# An antibody Fv against bacterial redox-active disulfide protein 2

An arginine stands at the end of an alanine-rich helix in bacterial redox-active disulfide protein 2. That helix, its adjoining loops and several neighbouring strands formed the site addressed by an antibody Fv. The structures and binding effects described here all came from computation, not measurement.

Target sequence: MLIEVFGPGCAKCETLLRNAKAAVEQSGGDHAVVKISDYAAMAARGILSTPALAIDGQLKFQGKVASPTEILDLIKA

Starting Fv: VH: QVQLQQSGPELVRPGVSVKISCKGSGYTFTRGVIHWVKQSHAESLEWIGVIIPIRGKANYNQKFKDKATMTVDISSSTAYLELARLTSEDSAIYYCARISVTTTYISYWGQGTLVTVSS VL: DIVMTQTPKFLLVSAGDKVTITCKASQSIYKYLTWYQQKPGQSPKLLIYYASNRYTGVPDRFTGSGYGTDFTFTISTVQAEDLAVYFCQQDFSSPFTFGGGTKVEIK

A model of the two together, with the target as the first chain:
């Protein structure tokens, strides 16, 4: 899976990125995490609030920081 | 039925501005985003930028930052592209495209607006 | 800017032939690659998004693959109606650049 973390580099955005990496490590699967900080890329995805997270192109949430456990649950769903 | 209806062809002289419209119908205009694309000839597509209708926030290709202005009017469900101080290099077909990537990828294109800058 | 190098520029084929078009990105764009078809006198039409996902209503003969920098678009059995210019576009990093296009003509 490709886990996509959207954010321009704010503290919350960096926390979400760490949590996503932790969730991928805990999953034991062959997943990748990418950070997307390009404002036009976020706009093209209709993202109104950062940080945001998508999995394989499907937006899961925006405007909050999910825990590693919450992200792991999204990966397993 | 989802449609993006663009304004008609423009034949203008160098140095003037033109404003192209793109009216959306058959969907909630504030859902998704609007891209603008320039086609100079059959094999030349360039991305101009993207605008989020609900906030009116635009992001531009730097190449077009001093040439193009994207706006929206939510009340009329219309996006606009204004091209300033036209030269022959601006002669092209200009497309608007609605894209939404929520749960389902959605892509609808307007019919294009031909802009011809005559010397 | 991310440069999208699309090859070939032109294909003349017979109906029933396999068409293969490639795009190479100057840096990794992961899966953020779309394929468009533009028939004469028409606006572009989305065929493939996210490198390999077929858009709604697109026939099975159109497929895409790739990850990172190297991407492939295939028409397994080309039809007369497939006469068009085909474009790739990356939407990973702005500006969202297009490939130079591939004109497909049918004998």
């Amino acid at each position: 899976m490709l886990i996509e973390v959207f954010g321009p580099g704010c503290a919350k955005c960096e926390t979400l990125l760490r949590n996503a990496k932790a969730a991928v490590e805990q999953s034991g699967g062959d997943h990748a995490v990418v950070k997307i900080s390009d404002y036009a890329a976020m706009a093209a995805r209709g993202i109104l609030s950062t940080p945001a997270l998508a999995i394989d192109g499907q937006l899961k949430f925006q405007g909050k920081v999910a825990s590693p456990t919450e992200i792991l649950d999204l990966i397993k769903a | 039925q989802v449609q993006l209806q663009q304004s008609g062809p423009e034949l203008v002289r160098p140095g003037v501005s033109v404003k192209i419209s793109c009216k959306g119908s058959g969907y909630t205009f504030t859902r998704g985003v609007i891209h603008w694309v320039k086609q100079s000839h059959a094999e030349s597509l360039e991305w101009i930028g993207v605008i989020i209708p609900i906030r009116g926030k635009a992001n531009y290709n730097q190449k077009f930052k001093d040439k193009a202005t994207m706006t929206v009017d939510i009340s009329s469900s219309t996006a606009y592209l204004e091209l300033a101080r036209l030269t022959s290099e601006d002669s092209a077909i200009y497309y608007c495209a609605r894209i939404s990537v929520t749960t389902t990828y959605i892509s609808y294109w307007g019919q294009g607006t031909l802009v011809t800058v005559s010397s | 800017d991310i440069v999208m190098t699309q090859t070939p520029k032109f294909l003349l084929v017979s109906a029933g032939d396999k068409v293969t078009i490639t795009c190479k990105a100057s840096q990794s764009i992961y899966k953020y690659l779309t394929w468009y078809q533009q028939k004469p006198g028409q606006s572009p039409k989305l065929l493939i998004y996210y490198a390999s996902n077929r858009y709604t209503g697109v026939p099975d003969r159109f497929t895409g693959s790739g990850y990172g920098t190297d991407f492939t678009f295939t028409i397994s059995t080309v039809q007369a109606e497939d006469l068009a210019v085909y474009f790739c576009q990356q939407d990973f990093s702005s500006p969202f650049t297009f490939g130079g296009g591939t004109k497909v003509e049918i004998k």

Numbering is sequential along each chain. Binder residues carry the prefix HC (heavy chain) or LC (light chain), and unprefixed residues belong to the target. Each design was compared with the parent sequence, the best found up to that point, beginning with the starting Fv.

## 1. HC H35→R

The HC H35→R variant was predicted to bind much less tightly than the parent sequence. The CDR-H1 histidine had rested against A44 in the target helix, whereas the variant had no reliable pose. A long, charged side chain was probably hard to accommodate against a small alanine.

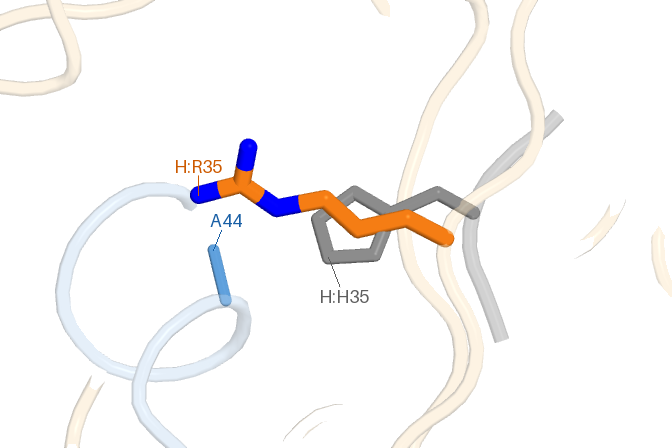
HC H35→R near target A44, with the old side chain gray, the new one orange and the target residue blue. Here and below, any dashes link polar atoms that lie close in one sampled model; the text follows the consensus of the predictions, so the two can differ.

## 2. HC T102→Q/LC Y50→K

For predicted binding, HC T102→Q/LC Y50→K was inconsequential. HC T102 had only grazed Q58 and L59, while glutamine hydrogen-bonded to the G46 backbone. Lysine preserved both the packing and the backbone hydrogen bond of LC Y50 with G57. LC K31 gained a bond to the D56 backbone, but nonpolar contacts with A44, L48 and V34 disappeared, perhaps cancelling the gains. The parent sequence was retained.

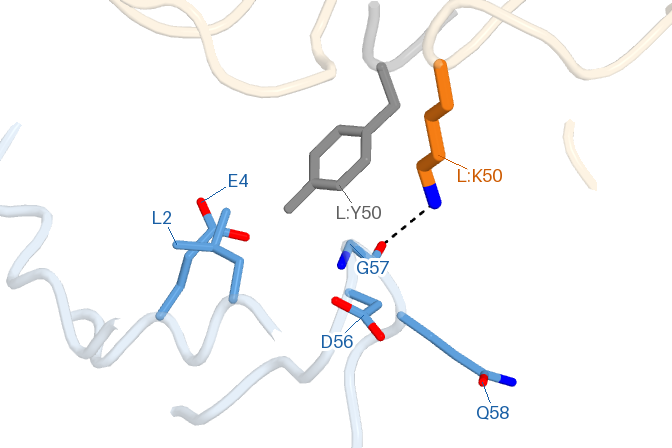
LC Y50→K near target E4, D56, G57 and Q58.

## 3. LC Y32→E/LC Y50→S

With LC Y32→E/LC Y50→S, computed binding worsened sharply. In CDR-L1, LC Y32 had lain against L2, E4 and I36 on the target strands and hydrogen-bonded to E4. Glutamate there plausibly repelled E4, and serine may have been too short to replace LC Y50 at G57. No dependable pose emerged, and the two effects could not be separated.

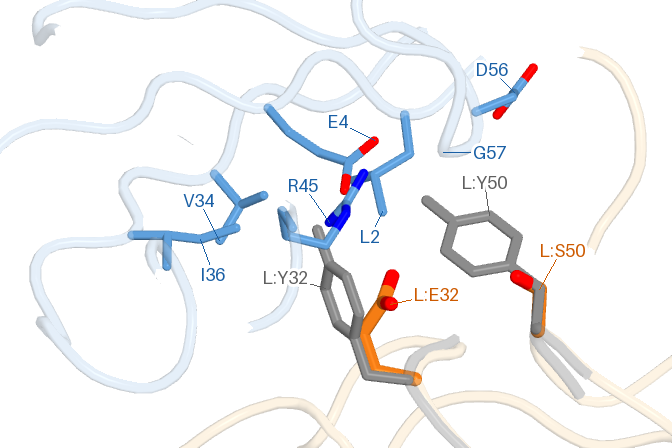
LC Y32→E/LC Y50→S overlaid on the parent pose, near target L2, E4, I36 and G57.

## 4. LC F96→I

LC F96→I was expected to make binding far weaker. The CDR-L3 phenylalanine had covered A40, A41 and A44, and with isoleucine the complex could not be placed reliably. Hydrophobicity alone thus seemed insufficient: a broad, flat ring probably suited this shallow surface better than a branched chain.

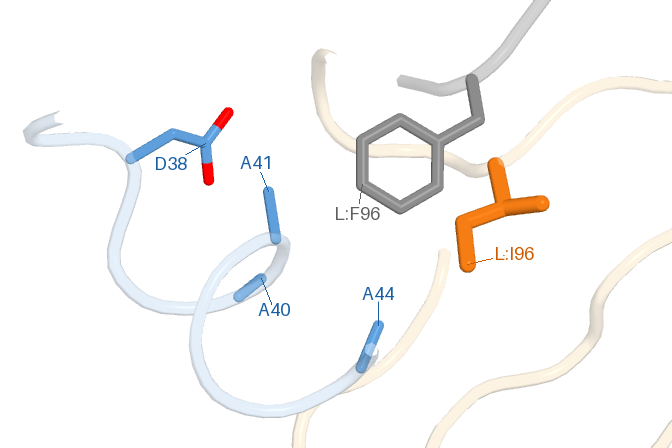
LC F96→I beside target A40, A41 and A44.

## 5. HC R55→Q/LC Y32→L

HC R55→Q/LC Y32→L left predicted binding about where it was. Glutamine barely reached L48, giving up the arginine's packing and backbone hydrogen bond. Leucine kept only the tyrosine's contact with L2. Meanwhile HC V33 moved from A44 to G46, HC V50 moved from A40 to A44, HC W47 left A40, and HC H35 bonded to the A44 backbone. This rearrangement may have offset the losses, but the parent sequence stayed.

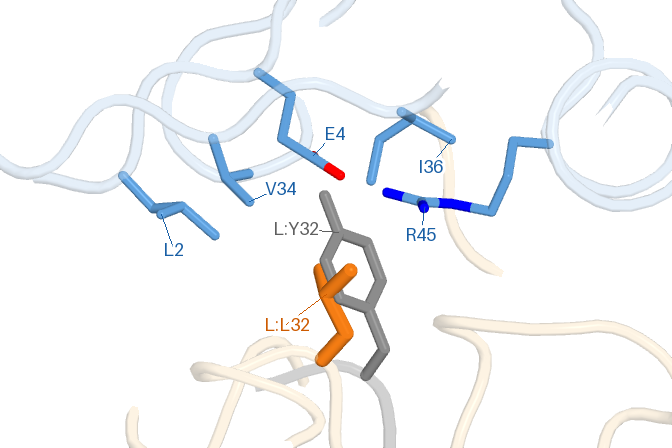
LC Y32→L near target L2, E4 and I36.

## 6. HC V50→K/LC F92→H/LC F96→Y

The HC V50→K/LC F92→H/LC F96→Y variant was modelled as binding far less tightly. The original residues had made nonpolar contacts: HC V50 with A40, LC F92 with V34, and LC F96 with the three alanines. All three replacements added polarity, which these surfaces were probably ill equipped to satisfy. With no trustworthy pose and three simultaneous changes, none could be singled out.

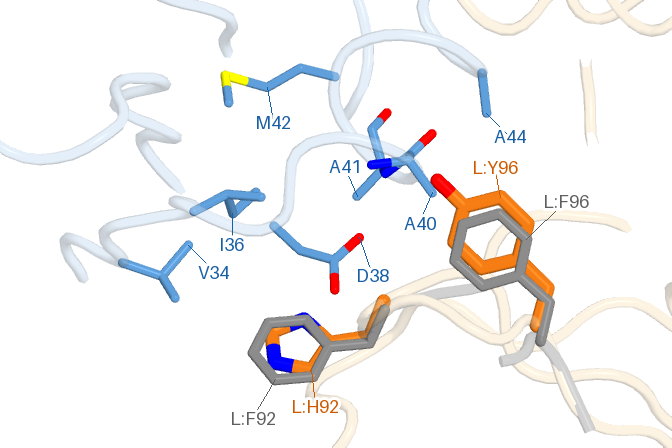
LC F92→H/LC F96→Y overlaid on the parent pose, near target V34, A40, A41 and A44.

## 7. HC R55→S/LC Y30→K/LC F92→H

HC R55→S/LC Y30→K/LC F92→H was harmful to predicted binding. Serine lost the arginine's hold on L48. Lysine only brushed V34, where LC Y30 had covered both L2 and V34, and histidine left V34 to skim A41 and R45. The pose shifted, with the same heavy-chain rearrangement as in design 5. Since that design had tolerated losing the L48 bond, the thinner cover over the strands was a plausible cause.

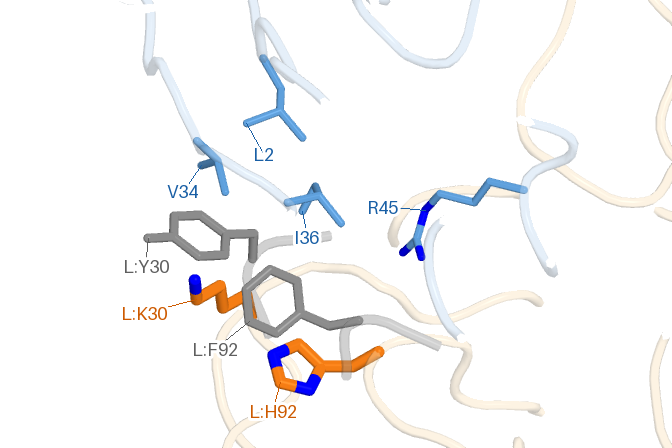
LC Y30→K/LC F92→H near target L2, V34, I36 and R45.

## 8. LC Y32→E/LC F92→Y/LC S94→T

Under LC Y32→E/LC F92→Y/LC S94→T, modelled binding deteriorated severely, leaving no credible pose. LC S94 had bonded to D38 through both backbone and side chain, and LC F92 had met V34. Their replacements were conservative, so suspicion fell on the acid again introduced near E4, although it was not tested alone.

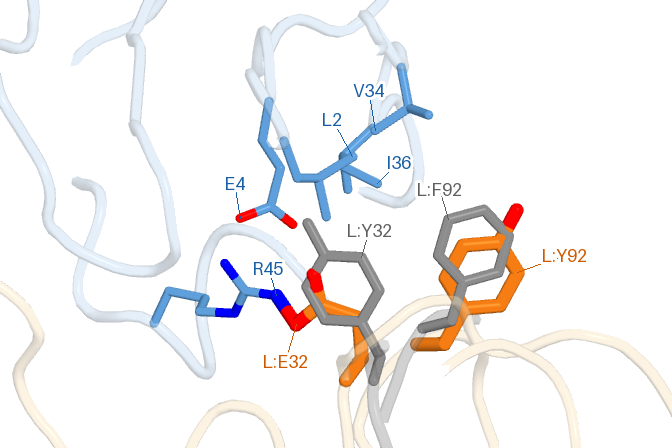
LC Y32→E/LC F92→Y near target L2, E4, V34 and I36.

## 9. LC Y32→D/LC F96→L

There was reason to expect much weaker binding from LC Y32→D/LC F96→L. The variant had no well-defined pose. Aspartate put a negative charge where tyrosine had bonded to E4, while leucine removed the ring over the alanines. Either could have sufficed, judging from earlier designs.

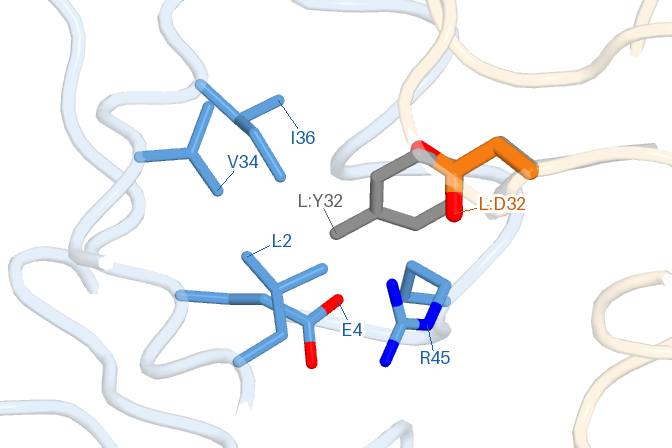
LC Y32→D overlaid on the parent pose, near target L2, E4 and I36.

## 10. HC V33→W/HC N59→K/HC T102→Y

HC V33→W/HC N59→K/HC T102→Y greatly impaired predicted binding. HC V33 had touched A44, HC N59 had touched A40, and HC T102 had sat at the margin of Q58 and L59. Every replacement was larger, so crowding was possible, particularly from tryptophan against the helix. No reliable pose was available to test that idea.

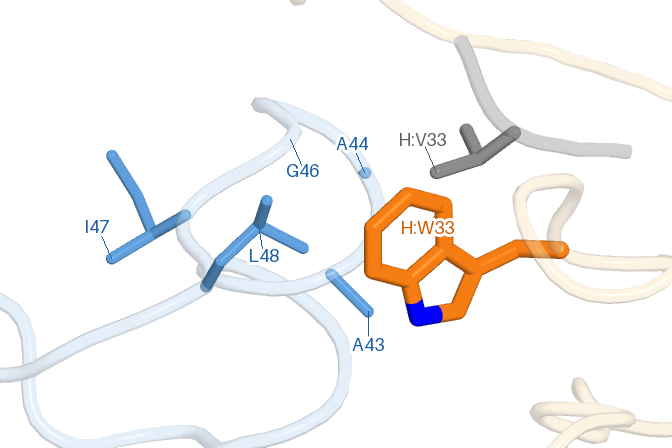
HC V33→W near target A43, A44, G46 and L48.

## 11. LC Y30→L

The LC Y30→L variant was predicted to bind less tightly than the parent sequence. Leucine kept the tyrosine's contact with V34 but lost L2. HC T103 gained a backbone hydrogen bond to Q58, yet HC W47 and HC V50 left A40, and LC Y50 lost its bond to G57. The substitution apparently loosened both chains' hold.

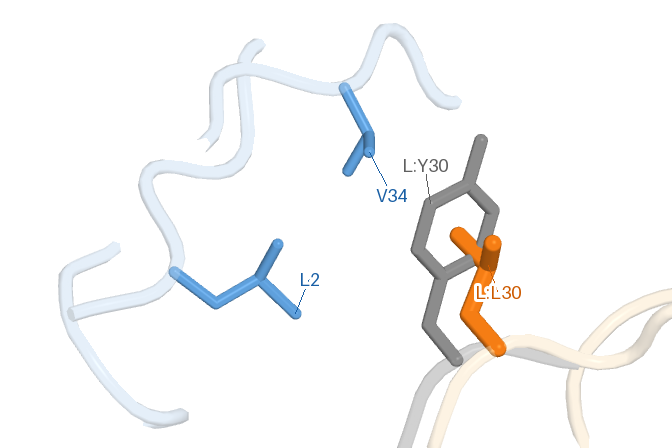
LC Y30→L beside target L2 and V34.

## 12. LC Y30→V

LC Y30→V made little difference to computed binding and was not adopted. Valine kept L2 and lost V34, the reverse of leucine. LC D91 formed a salt bridge with R45, while HC V50 left A40 and LC F92 left V34. Together with designs 7 and 11, this suggested that L2 was the more valuable partner, although the salt bridge may also have compensated.

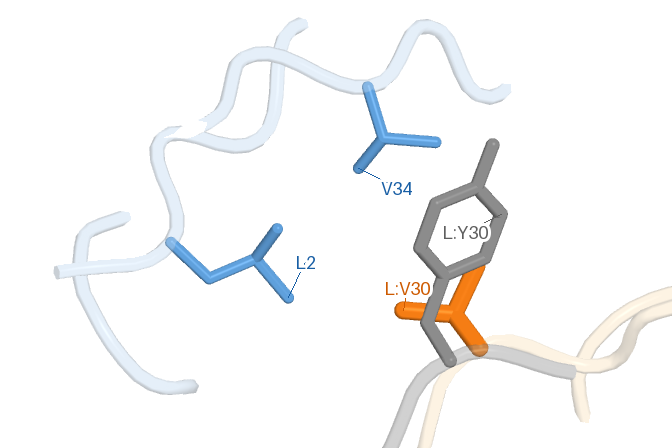
LC Y30→V beside target L2 and V34.

## 13. LC D91→L

With LC D91→L, predicted binding improved. The CDR-L3 aspartate had made no consistent target contact in the parent sequence, and leucine only grazed R45. Around it, LC Y32 gained a hydrogen bond to R45 and HC T102 packed against the same arginine. HC V33 moved from A44 to A43, HC I52 left L48, and the salt bridge between LC K31 and D56 was lost.

The benefit therefore seemed indirect. Removing a poorly paired charge may have let neighbouring residues settle around R45. This design became the parent sequence.

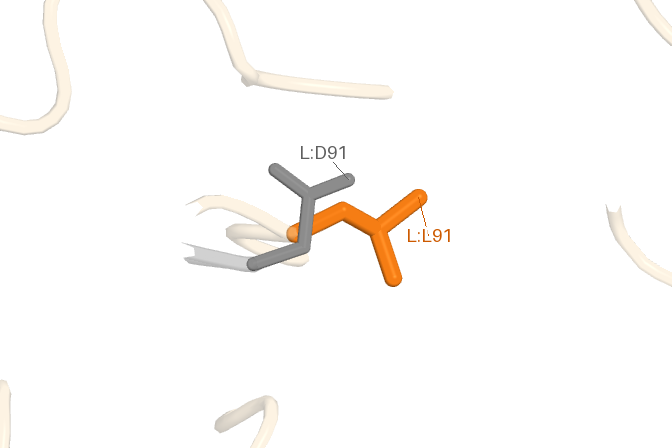
LC D91→L, with no target residue close enough to be drawn.

## 14. HC N59→S/LC S93→K

HC N59→S/LC S93→K was expected to strengthen binding. Serine kept the asparagine's contact with A40 and added Y39, against which HC I52 and HC K57 now also packed. The smaller residue may have let CDR-H2 approach that ring. Lysine, like the serine it replaced, barely touched D38, though its charge could have complemented the acid at a distance. Neither substitution was isolated, and both entered the parent sequence.

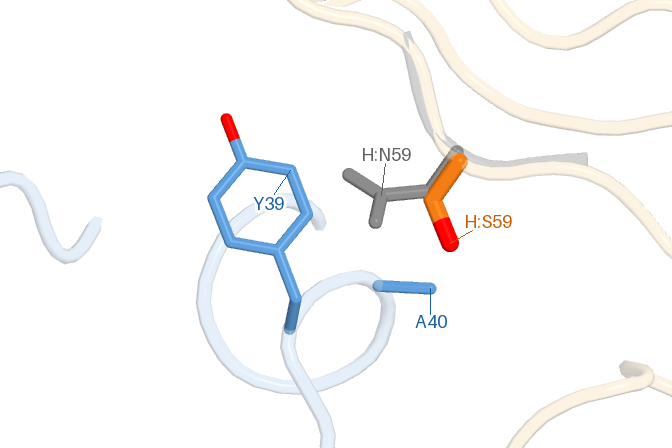
HC N59→S beside target Y39 and A40.

## 15. HC R55→I/LC F96→N

HC R55→I/LC F96→N severely impaired modelled binding, and no convincing pose remained. Isoleucine could not reproduce the arginine's side-chain hydrogen bonding to the L48 backbone, while asparagine put a small polar group over the alanines. Given designs 4 and 5, loss of the phenylalanine was the likelier cause.

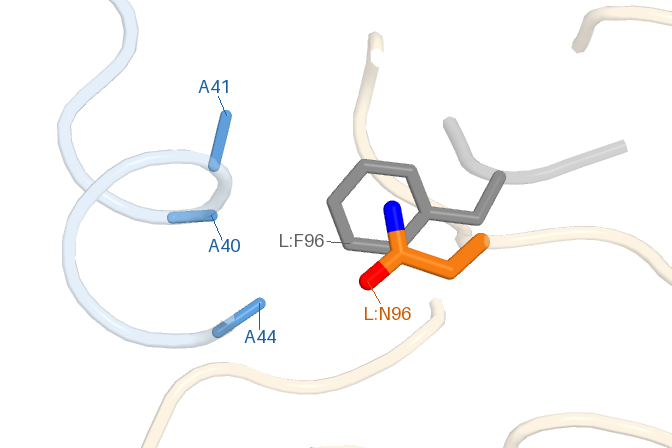
LC F96→N beside target A40, A41 and A44.

## 16. HC S59→N/HC I99→V/LC Y32→I

The HC S59→N/HC I99→V/LC Y32→I variant was predicted to bind more tightly than the parent sequence. The restored asparagine touched A40 but not Y39. HC V99 lightly brushed A44, R45 and G46, where isoleucine had brushed only A44. LC I32 gave up the tyrosine's hydrogen bonds to E4 and R45, kept packing against both, and added L2.

The pose shifted: HC H35 bonded to the A44 backbone, HC V33 moved from A43 to G46, HC V50 moved from A40 to A43, and HC W47 left A40. A better overall fit may have outweighed the lost bonds, but no single substitution could be credited. All three were kept.

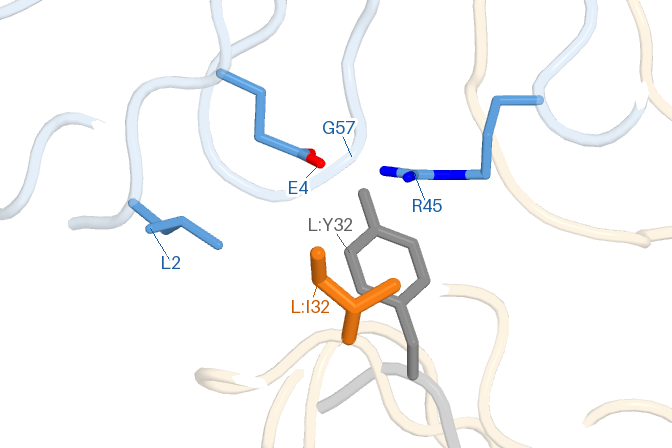
LC Y32→I near target L2, E4, R45 and G57.

## The resulting Fv

Design 16 was the best overall, with a confidently modelled interface and far stronger predicted binding than the starting Fv. Its net substitutions were HC I99→V/LC Y32→I/LC D91→L/LC S93→K.

Final Fv: VH: QVQLQQSGPELVRPGVSVKISCKGSGYTFTRGVIHWVKQSHAESLEWIGVIIPIRGKANYNQKFKDKATMTVDISSSTAYLELARLTSEDSAIYYCARVSVTTTYISYWGQGTLVTVSS VL: DIVMTQTPKFLLVSAGDKVTITCKASQSIYKILTWYQQKPGQSPKLLIYYASNRYTGVPDRFTGSGYGTDFTFTISTVQAEDLAVYFCQQLFKSPFTFGGGTKVEIK

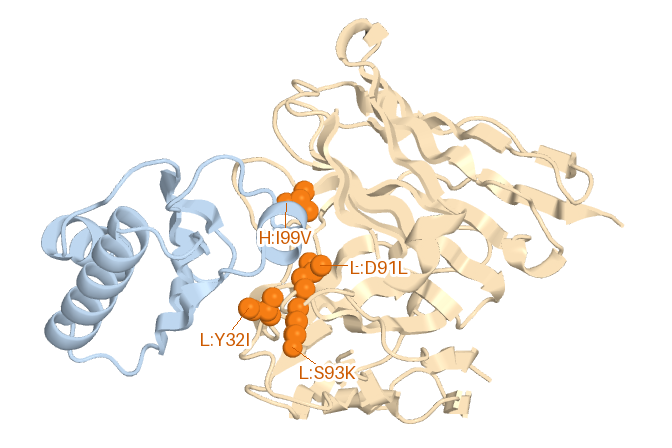
The final complex, with the target pale blue, the binder pale orange and side chains that differ from the start as orange spheres.

## What the target wants from a binder

On the helix, the predictions favored close, largely nonpolar cover. LC F96 spanned A40, A41 and A44, and every design that replaced it fared badly. Compact HC V33 and HC V50 lay alongside, with HC H35 bonding to the A44 backbone.

On the strands, they favored uncharged, hydrophobic side chains at LC positions 30, 32 and 92, facing L2, V34, I36 and E4. The final model enclosed R45 with LC I32, LC Y50, the backbone of LC L91 and HC T104, and leucine was preferred to aspartate at LC position 91. CDR-H3 also made backbone hydrogen bonds with G57 and L59. At the edges, LC K31 paired with D56 and HC R55 bonded to the L48 backbone, although each contact was absent from some design that held up.

The predictions disfavored arginine at HC position 35 and loss of the phenylalanine at LC position 96. Less certainly, because these came only in combinations, they disfavored acids at LC position 32 and bulky or charged residues crowded against the alanine helix.